Antibody Fv variants against a bacterial putative zinc ribbon domain-containing protein

The target is a putative zinc ribbon domain-containing protein from bacteria: MHNNTCLACGMPLNDKSDFGMKNEQGSFCKHCITPDQKVKSCEEIFNGGVQFFMTAIPGTEKNFAERIVRKNMNNLPYWKKNKSLCLKGAIATDKEFQEILSKLG

The starting Fv, numbered sequentially along each chain, with H: and L: marking its residues and target residues left unprefixed: VH: QVQLVQSGAEVKKPGSSVKVSCKASGYTFTSYFMEWVRQAPGQGLEWMGIIYLKTGLPDYNQRFKGRVTITADESTSTAYMELSSLRSEDTAVYYCARAKLLFGFVIDLWGQGTLVTVSS VL: DIVMTQTPLSLSVTPGQPASISCRSSQSLLEGGSSNIFHWYLQKPGQSPQLLIYEVRSRESGVPDRFSGSGSGTDFTLKISRVEAEDVGVYYCMQNLERPVTFGQGTKLEIK

A model of the two together, with the target as the first chain:
Amino acid sequence: MHNNTCLACGMPLNDKSDFGMKNEQGSFCKHCITPDQKVKSCEEIFNGGVQFFMTAIPGTEKNFAERIVRKNMNNLPYWKKNKSLCLKGAIATDKEFQEILSKLG
Amino acid sequence: QVQLVQSGAEVKKPGSSVKVSCKASGYTFTSYFMEWVRQAPGQGLEWMGIIYLKTGLPDYNQRFKGRVTITADESTSTAYMELSSLRSEDTAVYYCARAKLLFGFVIDLWGQGTLVTVSS
Amino acid sequence: DIVMTQTPLSLSVTPGQPASISCRSSQSLLEGGSSNIFHWYLQKPGQSPQLLIYEVRSRESGVPDRFSGSGSGTDFTLKISRVEAEDVGVYYCMQNLERPVTFGQGTKLEIK
């Protein structure tokens, strides 16, 4: 019943230590929330996502990671409701996104 | 309880290899990265490399020039770091450290450390 | 490599008094969203390092609110509003913008 994922980055929220904030729309991880309980900027969350893919799959080019993150974030509930210019640009294809997800397991 | 337990201290001769183990318990092993950091006596911290535990894909600090190999065994929830062609300057405490996924690879849990002494 | 430079390298503080530790990076950390890639660790005597402040200013669970972090770009600061005996140890800053991950050289805090 409870598929808790962060509305801003998509991280699974399986441990209590992963939670940062909960509101009427849902839950956010602690890495997407400032100490004063606000959602971090689109740029901060985007750059964190790019860093994640480049680290998790060594050799991943920055431009490709950026396109993957744009695809991910544009599909998340928070960014569907809070459109941001930082997510405008080339997005990964469905095939590319599936390939990267399969490499992540 | 959430913990990382490392293998015991080792004394090695120059030119040999050492393999340090790091057993995780109390959490989902493959949901994290594992990093390796060393500390020479009286010195600061030096990053050696990282592995994404879900994929088994490592990345290394190039200063070790292929002497370091980081691996993991999901079935035993154990990560390994092997350092070859040991030199006296490799004498250090070696730490495994768990890093959280997504945004800022924050190390939030450290093993107890493994002293490796390299002496002739 | 990004060099992280801590000042001072050593502090001796009377209990109850404030302490401040500075960390400067050799290049700007803004490109990575600096709040995501800069952290503080404490290594108490005889122990492994432990996370203190993550993402510039966020306190890890169990860290007292007398600890605070601030900064951006190249200049970061850790403050302890009232030093206590349990705060002794070596404080390290860390950046994760670029590989290799690098730490500051450490700041040893002692009680006067």

All structures and effects described here are computed from models of the interface, and none is measured.

The first candidate, H:L101G, is predicted to strengthen binding greatly. The leucine in CDR-H3 rests against target F52, which the glycine hardly reaches. Elsewhere, H:S31 gains a hydrogen bond to N14 and H:T55 gains one to the backbone of A56, although H:F103 leaves C9. Removing the side chain may let the loops settle more comfortably on the target. This candidate becomes the reference, the design on which later substitutions are made and judged.

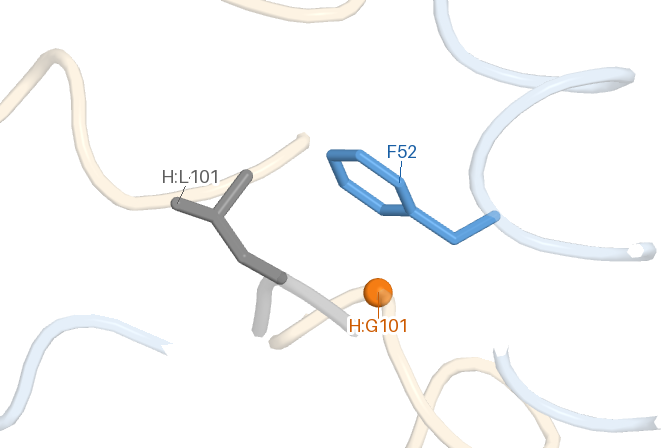
H:L101G beside target F52, with the old side chain in gray, the new in orange and the target in blue. Each close-up shows one of several predicted models, with close polar atoms joined by dashes; the text goes by what most predictions agree on, which may be fewer bonds.

Combining H:Y52L, H:K100D and H:F103W weakens predicted binding sharply. In CDR-H2, the leucine keeps the tyrosine's contact with A56 but loses F52 and L104. In CDR-H3, the aspartate pairs with K30 and bonds to target H31, but puts a negative charge near D18, where lysine made a salt bridge. The tryptophan trades C32 and I45 for C9, G49 and F52. Lost aromatic packing and charge repulsion are both plausible costs, and the reference stays.

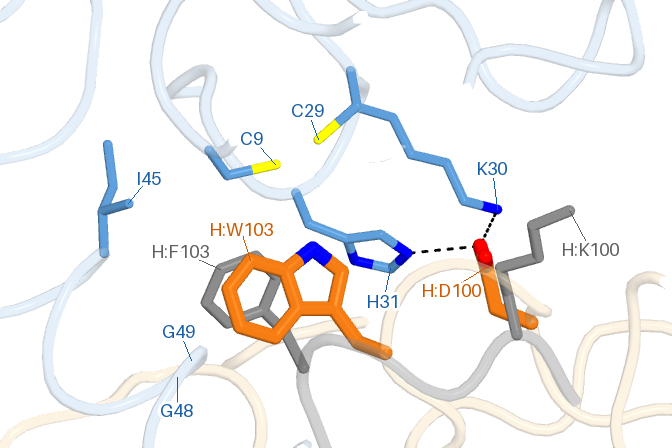
H:F103W and H:K100D near target C9, K30, H31 and G48, with the old binder laid onto the new pose.

H:K54V with L:E60W is also predicted to weaken binding greatly. The valine in CDR-H2 still meets L104 but no longer reaches G105. In CDR-L2, the glutamate's salt bridge to K30 gives way to a glancing tryptophan contact. Losing that charge pair is a likely cost, though neither substitution is tested alone.

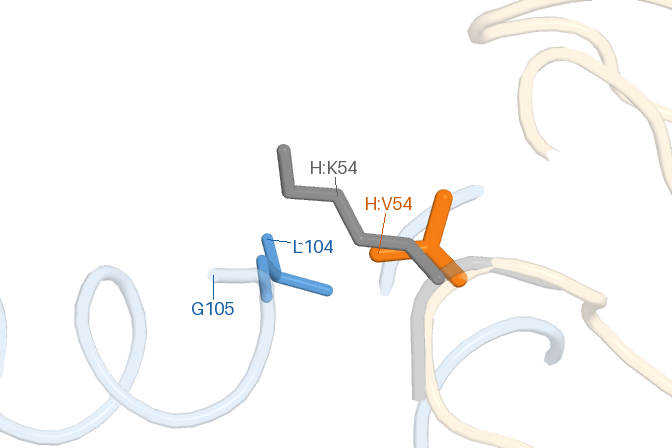
H:K54V with target L104 and G105.

On its own, H:K54F weakens binding in the model. The ring lies against L104 and G105 as the lysine does, and H:F103 regains C9, so the contacts do not explain the loss. The lysine is retained.

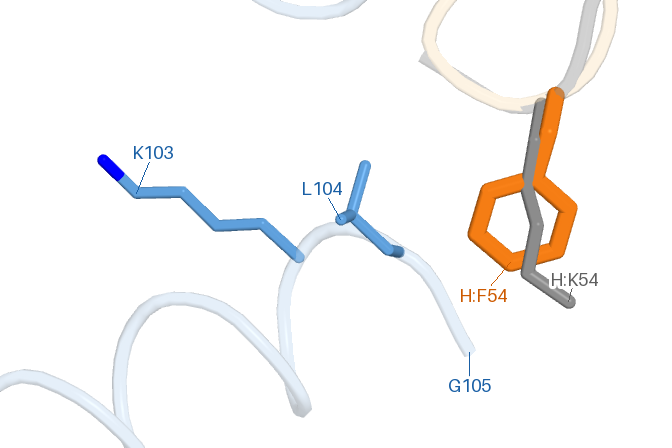
H:K54F with target K103, L104 and G105.

The CDR-L1 pair L:G32N and L:I37F is predicted to strengthen binding. The glycine and isoleucine only graze the target helix, whereas the asparagine hydrogen-bonds to N47 and the phenylalanine lies against Q51. An amide partner and a broader ring probably make better use of this surface, though their shares cannot be separated. H:Y32 and H:Y52 also gain hydrogen bonds, while H:F33 loses some packing. Both substitutions enter the reference.

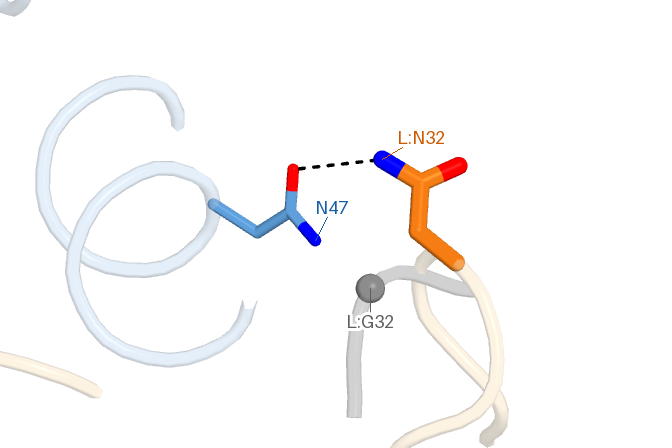
L:G32N with target N47.

Together, L:Y54F, L:E55T and L:S58M weaken predicted binding. Either ring at framework position L:54 sits against K30, and the methionine in CDR-L2 adds packing along I33, T34 and P35. The threonine, however, gives up the glutamate's hydrogen bond and packing with target H31, and replaces its salt bridge to K40 with a hydrogen bond. The added nonpolar contact seems not to repay these losses.

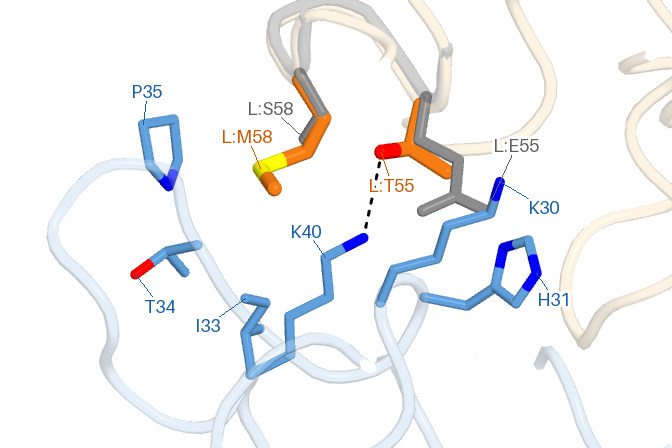
L:S58M and L:E55T with target H31, I33, T34, P35 and K40.

The candidate carrying H:S31I, H:F105A and L:R99H leaves predicted binding about the same. The isoleucine in CDR-H1 settles against P12 and N14, where serine made little contact. The alanine in CDR-H3 gives up F52 and T55, and the histidine in CDR-L3 draws back from T55, but H:F33 picks up both target residues. Gains and losses may cancel, and the reference is unchanged.

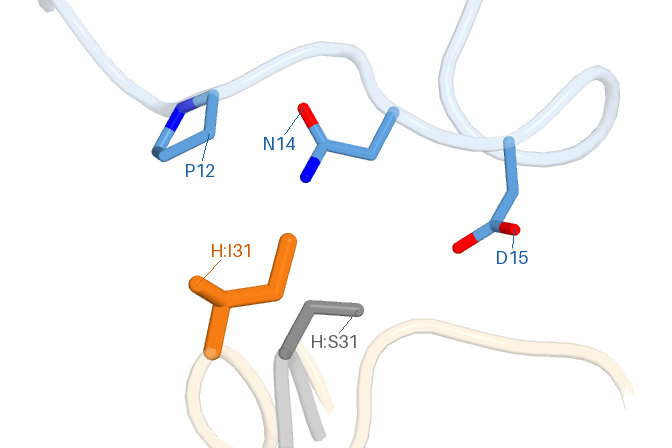
H:S31I with target P12, N14 and D15.

L:S58T makes no appreciable difference to predicted binding and is not kept. Serine and threonine both just brush I33 and P35, so the extra methyl group appears to have little to do.

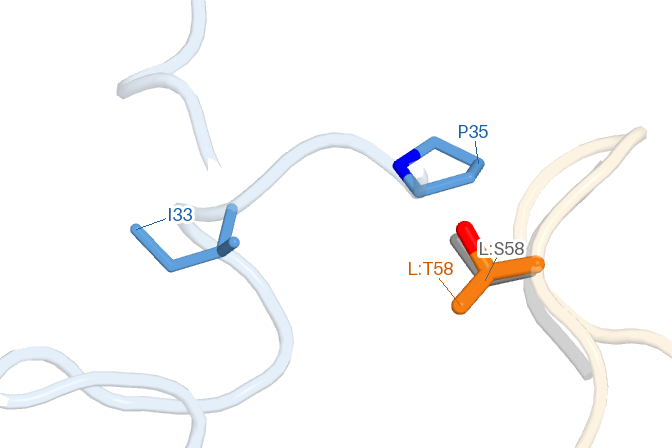
L:S58T with target I33 and P35.

H:K100S alone is predicted to weaken binding. The lysine's salt bridge and packing with D18 disappear, and the serine makes only faint contact with target H31. H:Y32 gains a hydrogen bond to D18, but those from H:Y52 to L104 and from L:E31 to N47 are lost. In this setting, the serine apparently offers too little in exchange for the charge pair.

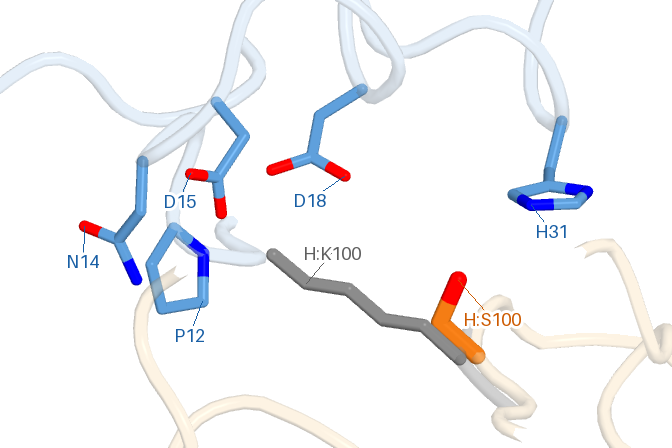
H:K100S with target N14, D15, D18 and H31.

When H:K100S comes with H:F105I and L:S34V, the candidate is predicted to strengthen binding. The serine now sits against target H31 and hydrogen-bonds to it. The isoleucine keeps T55 and exchanges F52 for Q51, to which its backbone also bonds. In CDR-L1, the valine extends the contact from E44 to E43. Since H:K100S alone is unfavorable, the gain depends on one or both companions, perhaps because a smaller residue at H:105 lets CDR-H3 sit differently. All three pass into the reference.

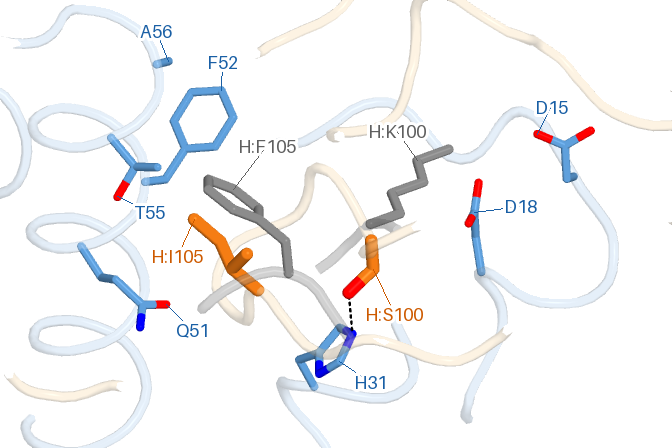
H:F105I and H:K100S with target D18, H31, Q51, F52 and T55.

Restoring the lysine with H:S100K, alongside L:V34A, weakens predicted binding by a large margin. The lysine recovers its salt bridge to D18 and touches M11, but the serine's bond to target H31 goes, as do contacts from CDR-H1 to D15 and S17. The alanine still meets E43 and E44, with less surface to offer. The preferred residue at H:100 may depend on the rest of the loop, although the alanine could share the blame.

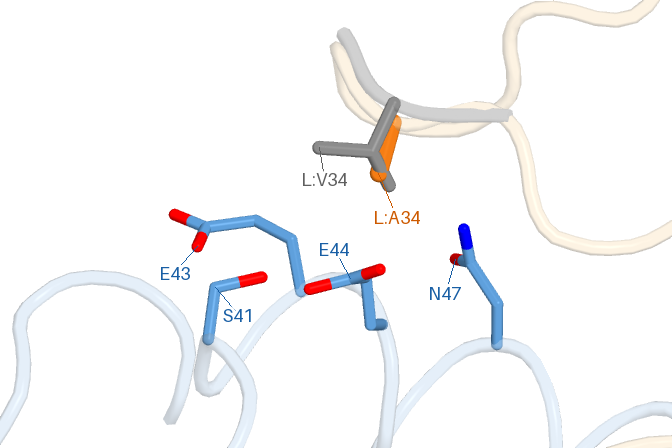
L:V34A with target S41, E43, E44 and N47.

H:Y27N in CDR-H1 is predicted to weaken binding. Neither side chain does more than skim D15, yet the neighboring H:T28 and H:Y32 lose their hydrogen bonds to that aspartate. The tyrosine probably acts indirectly, supporting the loop shape that presents them.

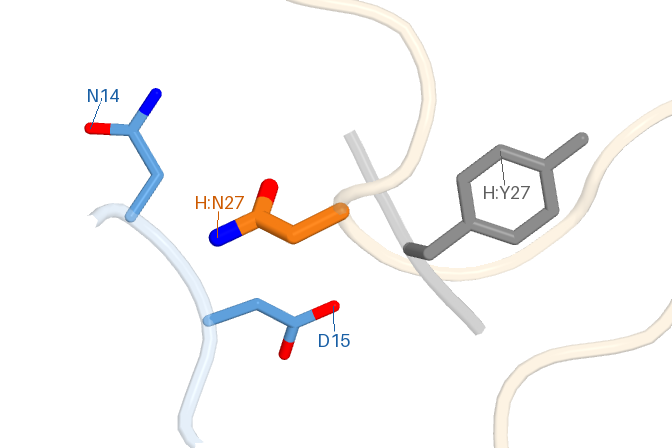
H:Y27N with target N14 and D15.

With L:N36I, predicted binding is essentially unchanged. The asparagine in CDR-L1 hydrogen-bonds to N47 and the backbone of E44, while isoleucine simply leans on the same residues. Packing may compensate because a polar group pays a price for leaving water. The reference keeps the asparagine.

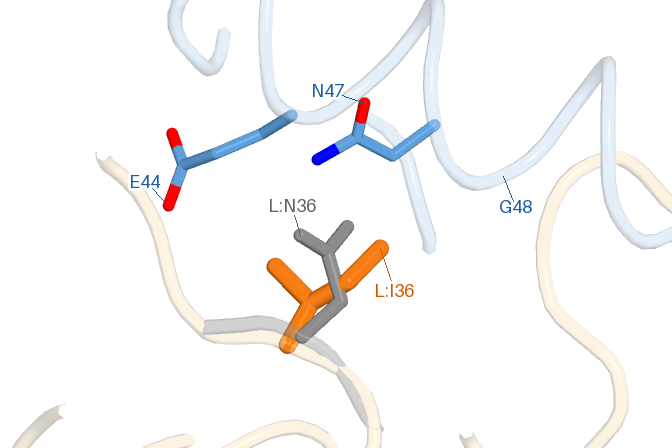
L:N36I with target E44, N47 and G48.

Enlarging CDR-H3 side chains with H:F103W, H:G104F and H:I105F weakens modelled binding. The tryptophan reaches I45 and M73 but loses M11 and F53. The new phenylalanines both touch the target, yet the backbone hydrogen bonds from H:104 to target H31 and from H:105 and L:N96 to Q51 all disappear. So much adjacent bulk may push the backbone out of position.

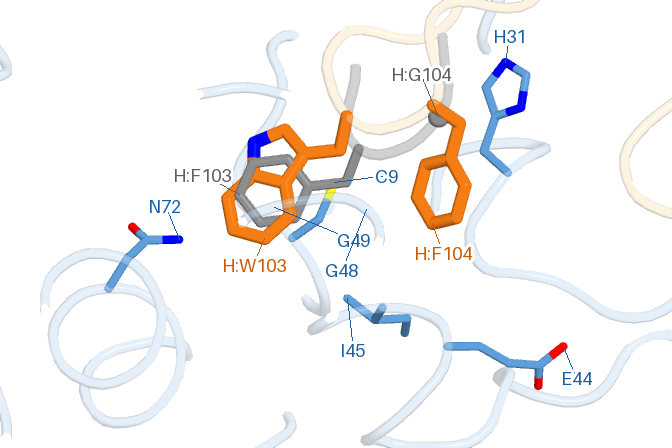
H:F103W and H:G104F with target C9, H31, I45, G48 and G49.

H:F103W by itself is predicted to leave binding about level and is not adopted. The tryptophan keeps the phenylalanine's contacts and adds I45, V69, N72 and M73. Meanwhile, H:Y32 loses its hydrogen bonds to S17 and D18, and H:I105 loses its bond to Q51, which may offset the extra packing. The site tolerates either ring, suggesting that the preceding candidate's loss involves H:G104F, H:I105F or their combination with tryptophan.

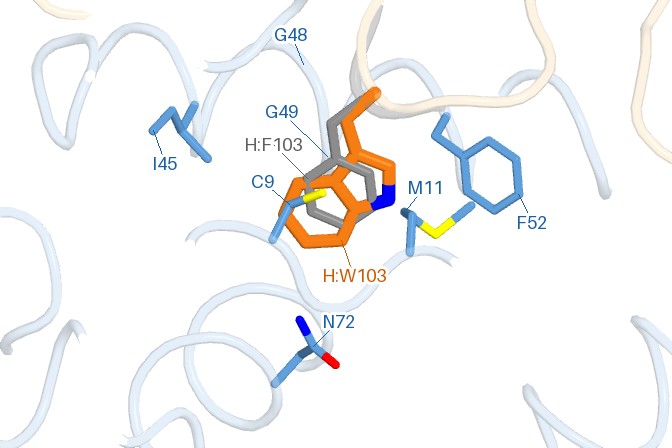
H:F103W with target C9, M11, I45, F52 and N72.

The best design overall carries H:K100S, H:L101G, H:F105I, L:G32N, L:S34V and L:I37F, and is predicted to bind far more strongly than the start, with a confidently modelled interface: VH: QVQLVQSGAEVKKPGSSVKVSCKASGYTFTSYFMEWVRQAPGQGLEWMGIIYLKTGLPDYNQRFKGRVTITADESTSTAYMELSSLRSEDTAVYYCARASGLFGIVIDLWGQGTLVTVSS VL: DIVMTQTPLSLSVTPGQPASISCRSSQSLLENGVSNFFHWYLQKPGQSPQLLIYEVRSRESGVPDRFSGSGSGTDFTLKISRVEAEDVGVYYCMQNLERPVTFGQGTKLEIK

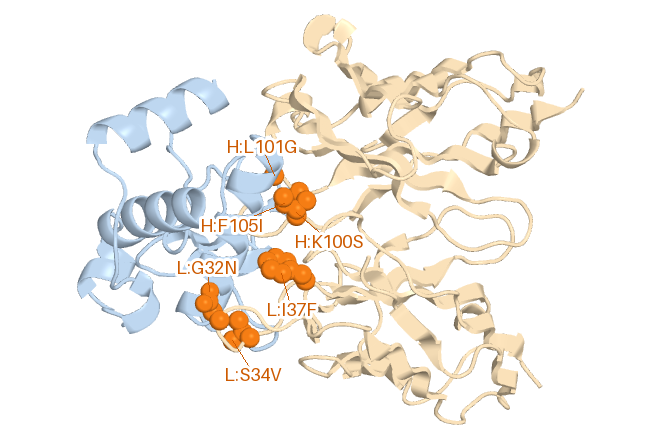
The whole final complex, with the target in pale blue, the binder in pale orange and side chains that differ from the start as orange spheres.

Against this target, the predictions favor a CDR-H3 with an aromatic residue at H:103, facing C9, M11, G48, G49, F52 and F53, among smaller neighbors. Glycine at H:101 is the clearest single gain. Serine at H:100 is favored only in the company of H:I105 and L:V34, where it joins the H:G104 backbone in bonding to target H31. Along the helix from E43 to Q51, the favored CDR-L1 combines an amide at L:32, valine at L:34 and a ring at L:37, while L:36 accepts asparagine or isoleucine.

Around this center, the predictions favor keeping the acidic L:E55 and L:E60 opposite K40 and K30, and H:Y52 and H:K54 near L104, though only H:54 is tested alone. They also favor H:Y27 beside the CDR-H1 hydrogen bonds to D15. The changes to avoid are crowding CDR-H3 with large rings, placing an acid beside D18, and giving up the light chain's salt bridges for nonpolar bulk.